The target is a protein from Paracoccaceae that contains an Activator of Hsp90 ATPase homologue 1/2-like C-terminal domain. The site, approached here by a nanobody, is formed by two helical stretches and the loops around them.

The target sequence is: MTPVEKTLLVPLHPDAAFDLFTAGMAAWWPLDSHSMTAQTAGGAAEDVTVEPFEGGRIYETMPNGATSDWATITDWTPGARLAFDWYVGRDPSQATQVSVTFLPEGNGTRVELVHDGFDRLPDGAQMRGNYHMGWDMVLGARYGGAARARAA

The starting nanobody is: EVQLLESGGGLVQPGGSLRLSCAASGRTSDIDAVGWFRQAPGKGREFVATIRISLYLLYYGDSVKGRFTISRDNSKNTAYLQMNSLRAEDTAVYYCAAADGPRSGLSLPERYDYWGQGTQVTVSS

Computed backbone of the complex, before any changes:
Amino acid sequence: MTPVEKTLLVPLHPDAAFDLFTAGMAAWWPLDSHSMTAQTAGGAAEDVTVEPFEGGRIYETMPNGATSDWATITDWTPGARLAFDWYVGRDPSQATQVSVTFLPEGNGTRVELVHDGFDRLPDGAQMRGNYHMGWDMVLGARYGGAARARAA
Amino acid sequence: EVQLLESGGGLVQPGGSLRLSCAASGRTSDIDAVGWFRQAPGKGREFVATIRISLYLLYYGDSVKGRFTISRDNSKNTAYLQMNSLRAEDTAVYYCAAADGPRSGLSLPERYDYWGQGTQVTVSS
């Protein structure tokens, strides 16, 4: 099973594109639909946090102050690469792997996302198909839109 | 104009398994959530499970977590509920529901736009 691969050109320098993707995630991630909070009666997640180091977590904060882990960071290379084990809504033993690279291109950054590890999961083929489409909205529209707005 | 058709209900012994299906037809391109709910006689509607399709994000009610699995076949526009280790208290009419677009509060039945007519599950020795 081949990985999901997405490429996006954004008009930010690599350091700024990386910071928007990580420290700025709450500004573009669809917290009112793509969160564990949105799966519950609790509505939109209040925040998402990306801990800035290898072994750090990506997690949402709910309105009542509770948290839900999405990922554990496996590579933290500011301005160049982020990788993480992604297990939102699942046990960490059922993680898939996401990597995002930030490559200089012209006056901007080529952002390349690779999502893999679906072969280990019994529902992996369906999950891969859904993420193939879901990253178009989350990365393409939301992250890309935030990057263009910041450059303006 | 989305229609949902449930199937797979029936009579089963305690400890048994059933697989429910929810086939969607019509204008399905905007659906991004499917949920399962159940209603036992004399009780209110209880949340069972939901999937956010675009993120393949699964969420389960406490009473079924670890025993039931929601899944989806994208090519068939069909969601499934695999029910294992069934108990007498799982006896209910099971409804599937679907919602268009980004939607919050997916454990709440009022957040869903389309509903199936229900399929009976009876767990009895």

Numbering runs sequentially along each chain and follows no antibody scheme. All structures and outcomes come from computation, not from measurement.

At the start, the binder's CDR2 spans the site from target S33 and H34 to D123 and Y131. CDR3 runs along target residues A38 to G43, and framework N74 hydrogen-bonds to target Q126 and N130. Each step mutates the best binder so far, called the reference, and is compared with it.

The first step changes G to R at position 105 and S to A at position 107, both in CDR3. G105 makes backbone hydrogen bonds with target A38 and T40, while S107 bonds to the backbones of Q39 and A41 and rests on T40. The pair is predicted to stabilize the complex and enters the reference. R105 gives up the T40 bond but lies against target A41 and G43, and A107 loses the A41 bond. The arginine's added surface may outweigh these losses, though neither mutation is tested alone.

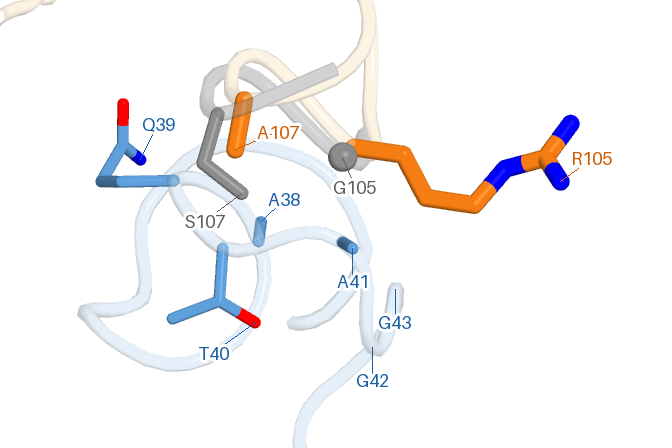
G to R at position 105 and S to A at position 107, with old side chains gray, new ones orange and target A38 to G43 blue. Each close-up shows one of several predicted models, with close polar atoms joined by dashes; the text counts only contacts that most of the models share.

Next come S to N at position 54, Y to L at position 56 and S to T at position 104. The serines hydrogen-bond to target H34 and the D32 backbone, respectively; Y56 bonds to target D123 and touches M127 and N130. Computed binding goes down sharply, and the reference stands. The variant has no reliable placement. Leucine's inability to bond with D123 is one possible cause.

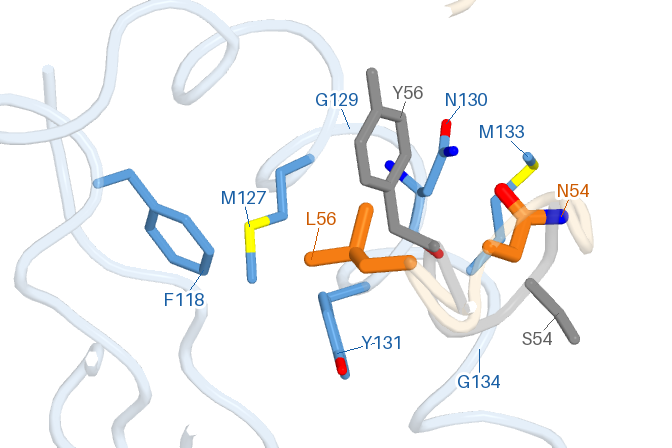
Y to L at position 56 and S to N at position 54, overlaid on the reference pose near target M127, N130 and G134.

The third step combines I to L at position 53, L to R at position 58 and L to P at position 108. The I53 backbone bonds to target N130, L58 grazes target M36, G89 and R90, and L108 touches target A41. This variant greatly underperforms in silico and is dropped. Its position is unresolved; arginine might repel target R90, or proline might distort CDR3.

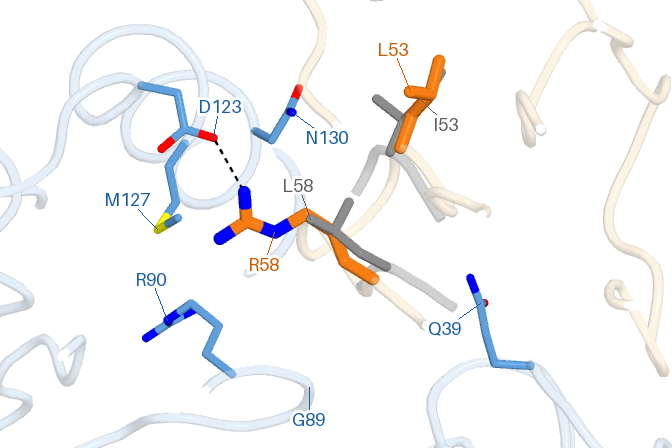
L to R at position 58 and I to L at position 53, with target G89, R90 and N130.

Two tyrosines then change, Y to S at position 56 and Y to D at position 59. The former engages target D123, M127 and N130, and the latter covers M36, Q39 and T40. The mutations are predicted to destabilize the complex severely and are not kept. No convincing arrangement emerges, plausibly because short polar side chains cannot replace two broad rings.

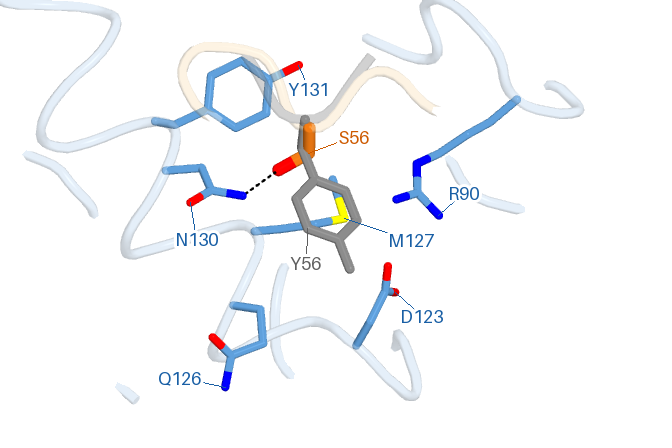
Y to S at position 56, beside target D123, Q126, M127 and N130.

The fifth step makes R to T at position 52 and S to W at position 104. R52 bonds to the target's S33 backbone and leans on S33 and H34, while S104 bonds to the target's D32 backbone. Computed binding falls steeply, leaving the reference in place. The binder cannot be positioned with confidence. Threonine may be too short to reach S33, or tryptophan too bulky for the adjacent loop.

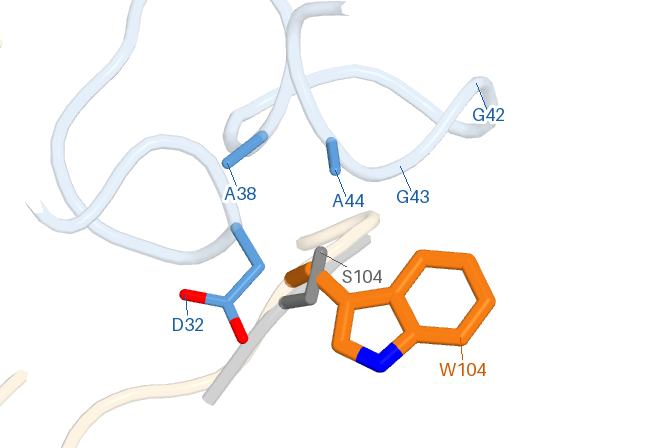
S to W at position 104, overlaid on the reference pose near target D32, A38 and G43.

D to E at position 32, in CDR1, is paired with L to A at position 55. The binder's D32 only brushes target H34, whereas L55 nestles among target W29, H34, Y131 and G134. In silico the pair underperforms by a wide margin and is discarded. There is no dependable model of its contacts, but alanine would probably leave this aromatic pocket underfilled.

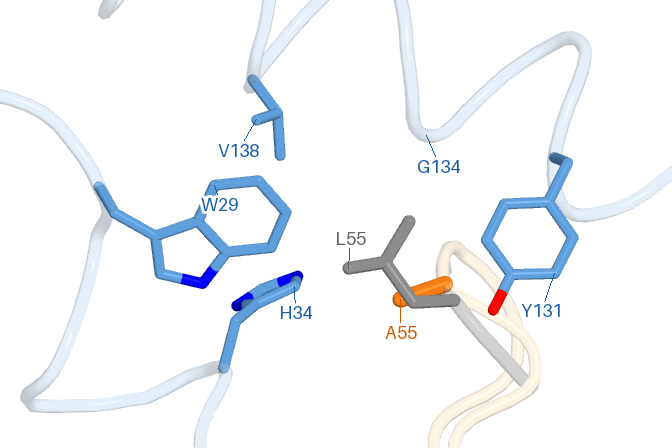
L to A at position 55, among target W29, H34, Y131, G134 and V138.

The seventh step introduces R to Y at position 52 and Y to Q at position 59. The arginine contacts target S33 and H34, and the original tyrosine covers M36, Q39 and T40. A large destabilization is predicted, so the reference is retained. Y52 bonds to target H34 instead of the S33 backbone, and Q59 holds only target Q39. Binder L55 also loses its packing against W29, Y131 and G134, suggesting that new polar contacts do not compensate for a poorly seated CDR2.

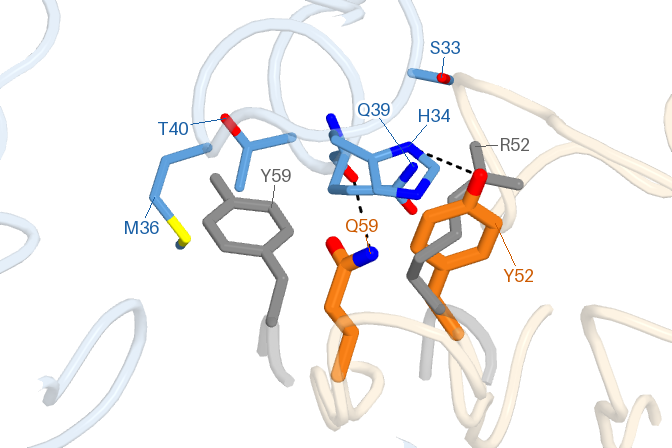
R to Y at position 52 and Y to Q at position 59, with target S33, H34, M36, Q39 and T40.

The following mutations are I to L at position 53 and S to T at position 54. I53 bonds through its backbone to target N130, and S54 bonds to target H34. The variant outperforms the reference in silico and replaces it. L53 keeps the backbone bond, T54 exchanges its hydrogen bond for packing against target H34 and G134, and binder T50 and L57 gain contacts with target Q39. A closer fit may explain the gain. Leucine at 53 now seems unlikely to have caused the third step's loss alone.

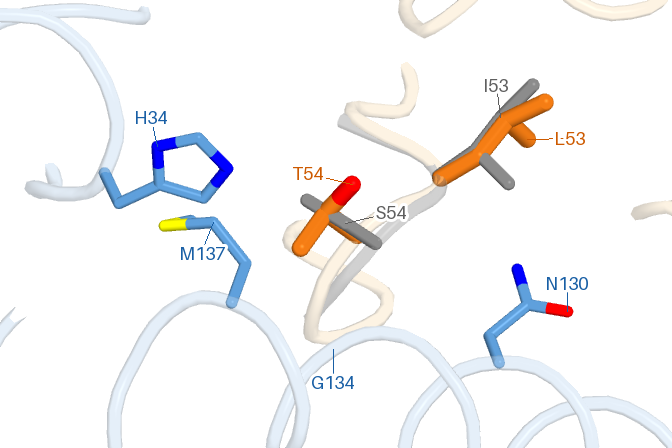
S to T at position 54 and I to L at position 53, near target H34, N130 and G134.

The ninth step changes L to D at position 57 and L to F at position 108. L57 lies against target H34 and V88, with a backbone bond to Q39, and L108 touches target A41. Computed binding drops far below the reference, and neither mutation is kept. No trustworthy pose is found. Burying a carboxylate beside V88 is likely costly, although the larger phenylalanine could contribute.

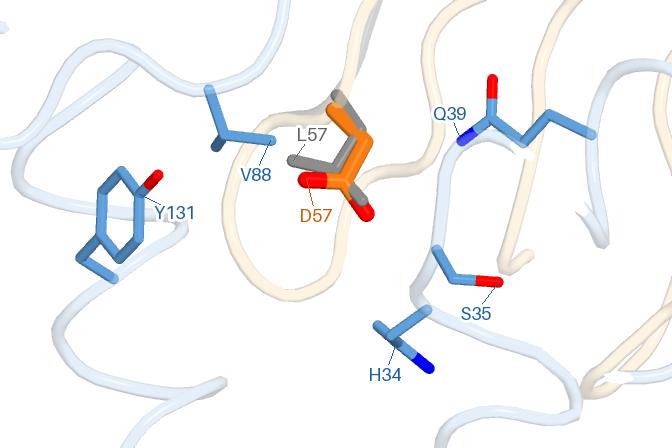
L to D at position 57, beside target H34, Q39 and V88.

Then come S to F at position 29, T to S at position 54 and L to F at position 55. Binder S29 has no persistent contact, T54 touches target H34 and G134, and L55 occupies the pocket between target W29, H34, Y131, G134 and V138. Computed binding goes up, making this the new reference. F55 keeps the leucine's contacts and also reaches target W86 and W135, S54 recovers its H34 bond, and F29 remains unengaged. Better filling of the aromatic pocket is the likeliest explanation, though it is not isolated.

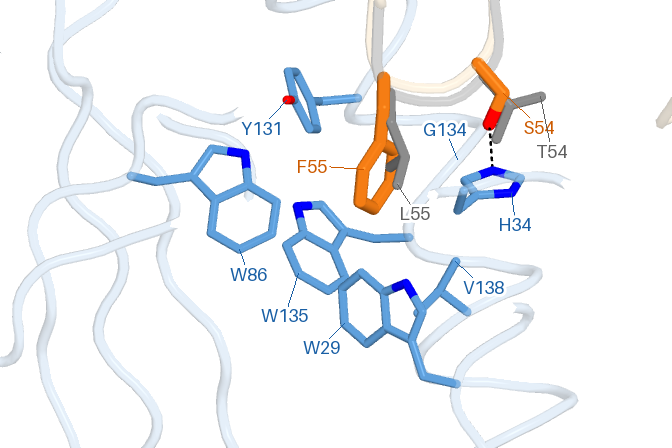
L to F at position 55 and T to S at position 54, with target W29, H34, W86, Y131 and W135.

The eleventh step makes F to H at position 55, L to I at position 57 and Y to S at position 59. F55 fills the pocket, L57 touches target H34, Q39 and V88, and Y59 covers target M36, Q39 and T40. The set is predicted to destabilize the complex strongly and is rejected. H55 no longer reaches target W86, I57 preserves the leucine's contacts, and S59 bonds to target Q39 but loses M36 and T40. A more polar pocket residue and the missing tyrosine ring may both matter.

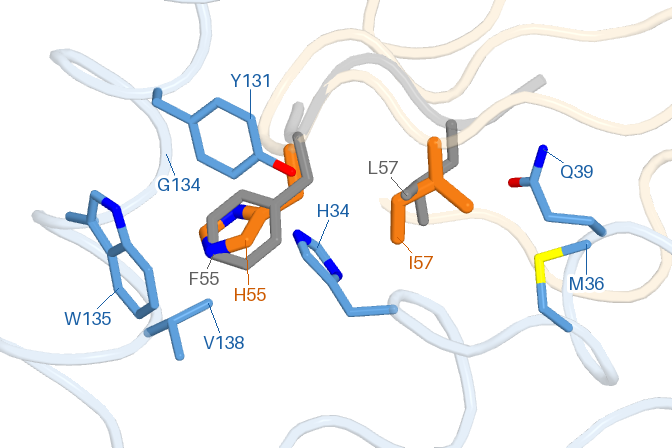
F to H at position 55 and L to I at position 57, with target H34, Q39, Y131 and W135.

L to F at position 53 next accompanies R to D at position 103. L53 makes the backbone bond to target N130, and R103 skims target D32, S33 and A38. Computed binding is essentially unchanged, and the reference stays. F53 makes the same bond and D103 remains peripheral, which suggests that neither side chain contributes much.

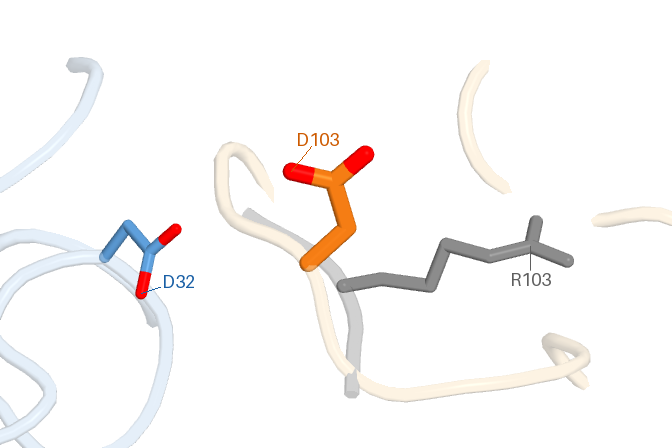
R to D at position 103, near target D32.

The thirteenth step brings Y to A at position 59 and R to I at position 105. Y59 rests on target M36, Q39 and T40, while R105 stretches along target A41 to G43 and bonds to the A38 backbone. The variant heavily underperforms in silico and is set aside. A59 touches only target Q39, I105 loses G42, and binder A107 and L108 lose their Q39 bond and A41 contact, respectively. Removing the tyrosine, the arginine or both may loosen CDR3.

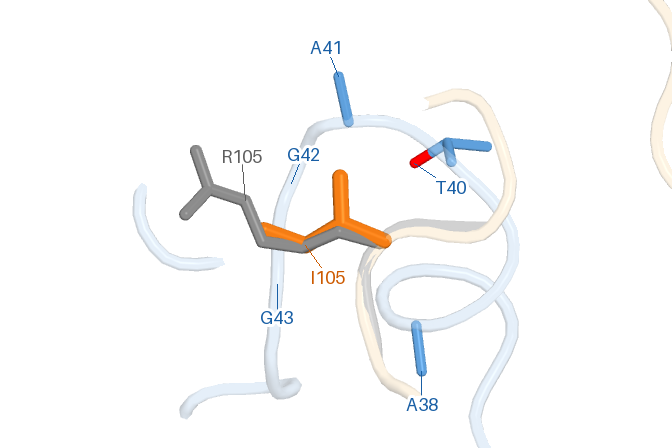
R to I at position 105, alongside target A38, A41, G42 and G43.

Another step pairs R to L at position 52 with P to H at position 102. R52 bonds to the target's S33 backbone and to Q39, while P102 scarcely meets S33. Computed binding goes down, and the reference holds. L52 touches only target H34, and H102 settles against target S33, H34 and M137. This added packing apparently does not repay the arginine's lost hydrogen bonds.

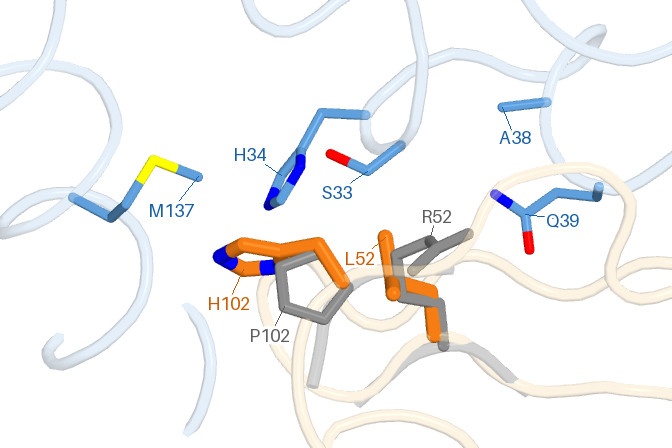
R to L at position 52 and P to H at position 102, with target S33, H34, Q39 and M137.

The fifteenth step combines L to D at position 57 with A to N at position 107. L57 contacts target H34, Q39 and V88; A107 bonds to the target's Q39 backbone and fits against T40 and A41. The complex is predicted to be greatly destabilized, and the mutations are dropped. As in the ninth step, the binder has no credible placement, which points toward the shared aspartate without proving it responsible.

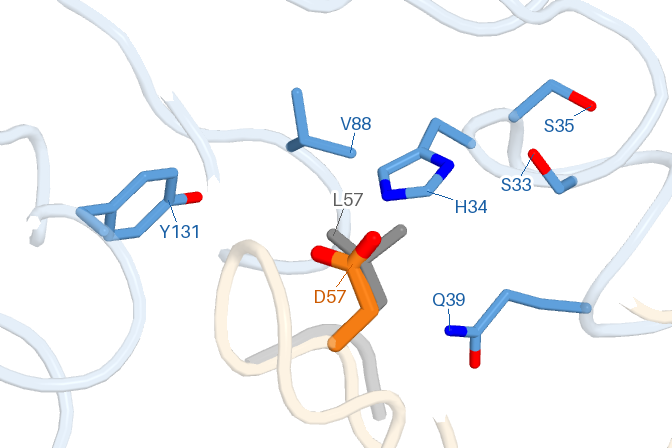
L to D at position 57, near target H34, Q39, V88 and Y131.

The best design is the reference from the tenth step, which far outperforms the start in silico and has a confidently predicted interface. It differs from the start by F29, L53, F55, R105 and A107.

Its sequence is: EVQLLESGGGLVQPGGSLRLSCAASGRTFDIDAVGWFRQAPGKGREFVATIRLSFYLLYYGDSVKGRFTISRDNSKNTAYLQMNSLRAEDTAVYYCAAADGPRSRLALPERYDYWGQGTQVTVSS

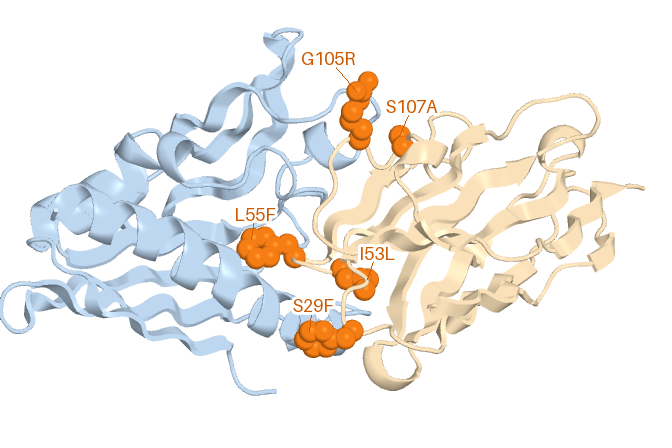
The whole final complex, with the target pale blue, the binder pale orange and side chains that differ from the start as orange spheres.

The predictions favor an interface carried by the binder's CDR2. Position 55 suits a large hydrophobic side chain, with phenylalanine reaching the target's W29, W86, Y131 and W135. Around it, the favored residues are arginine at 52 for hydrogen bonds to target S33 and Q39, serine or threonine at 54 beside H34, tyrosine at 56 against D123 and M127, a nonpolar residue at 57 against V88, and tyrosine at 59 across M36, Q39 and T40. CDR3 adds backbone hydrogen bonds to target A38 and Q39, with arginine at 105 and alanine at 107 favored as a pair. Binder positions 53 and 103 appear tolerant.

Because the mutations come in groups, the warnings are inferences. The predictions argue against a small or polar residue at 55, aspartate at 57, removal of the rings at 56 and 59, and replacement of the arginine at 52.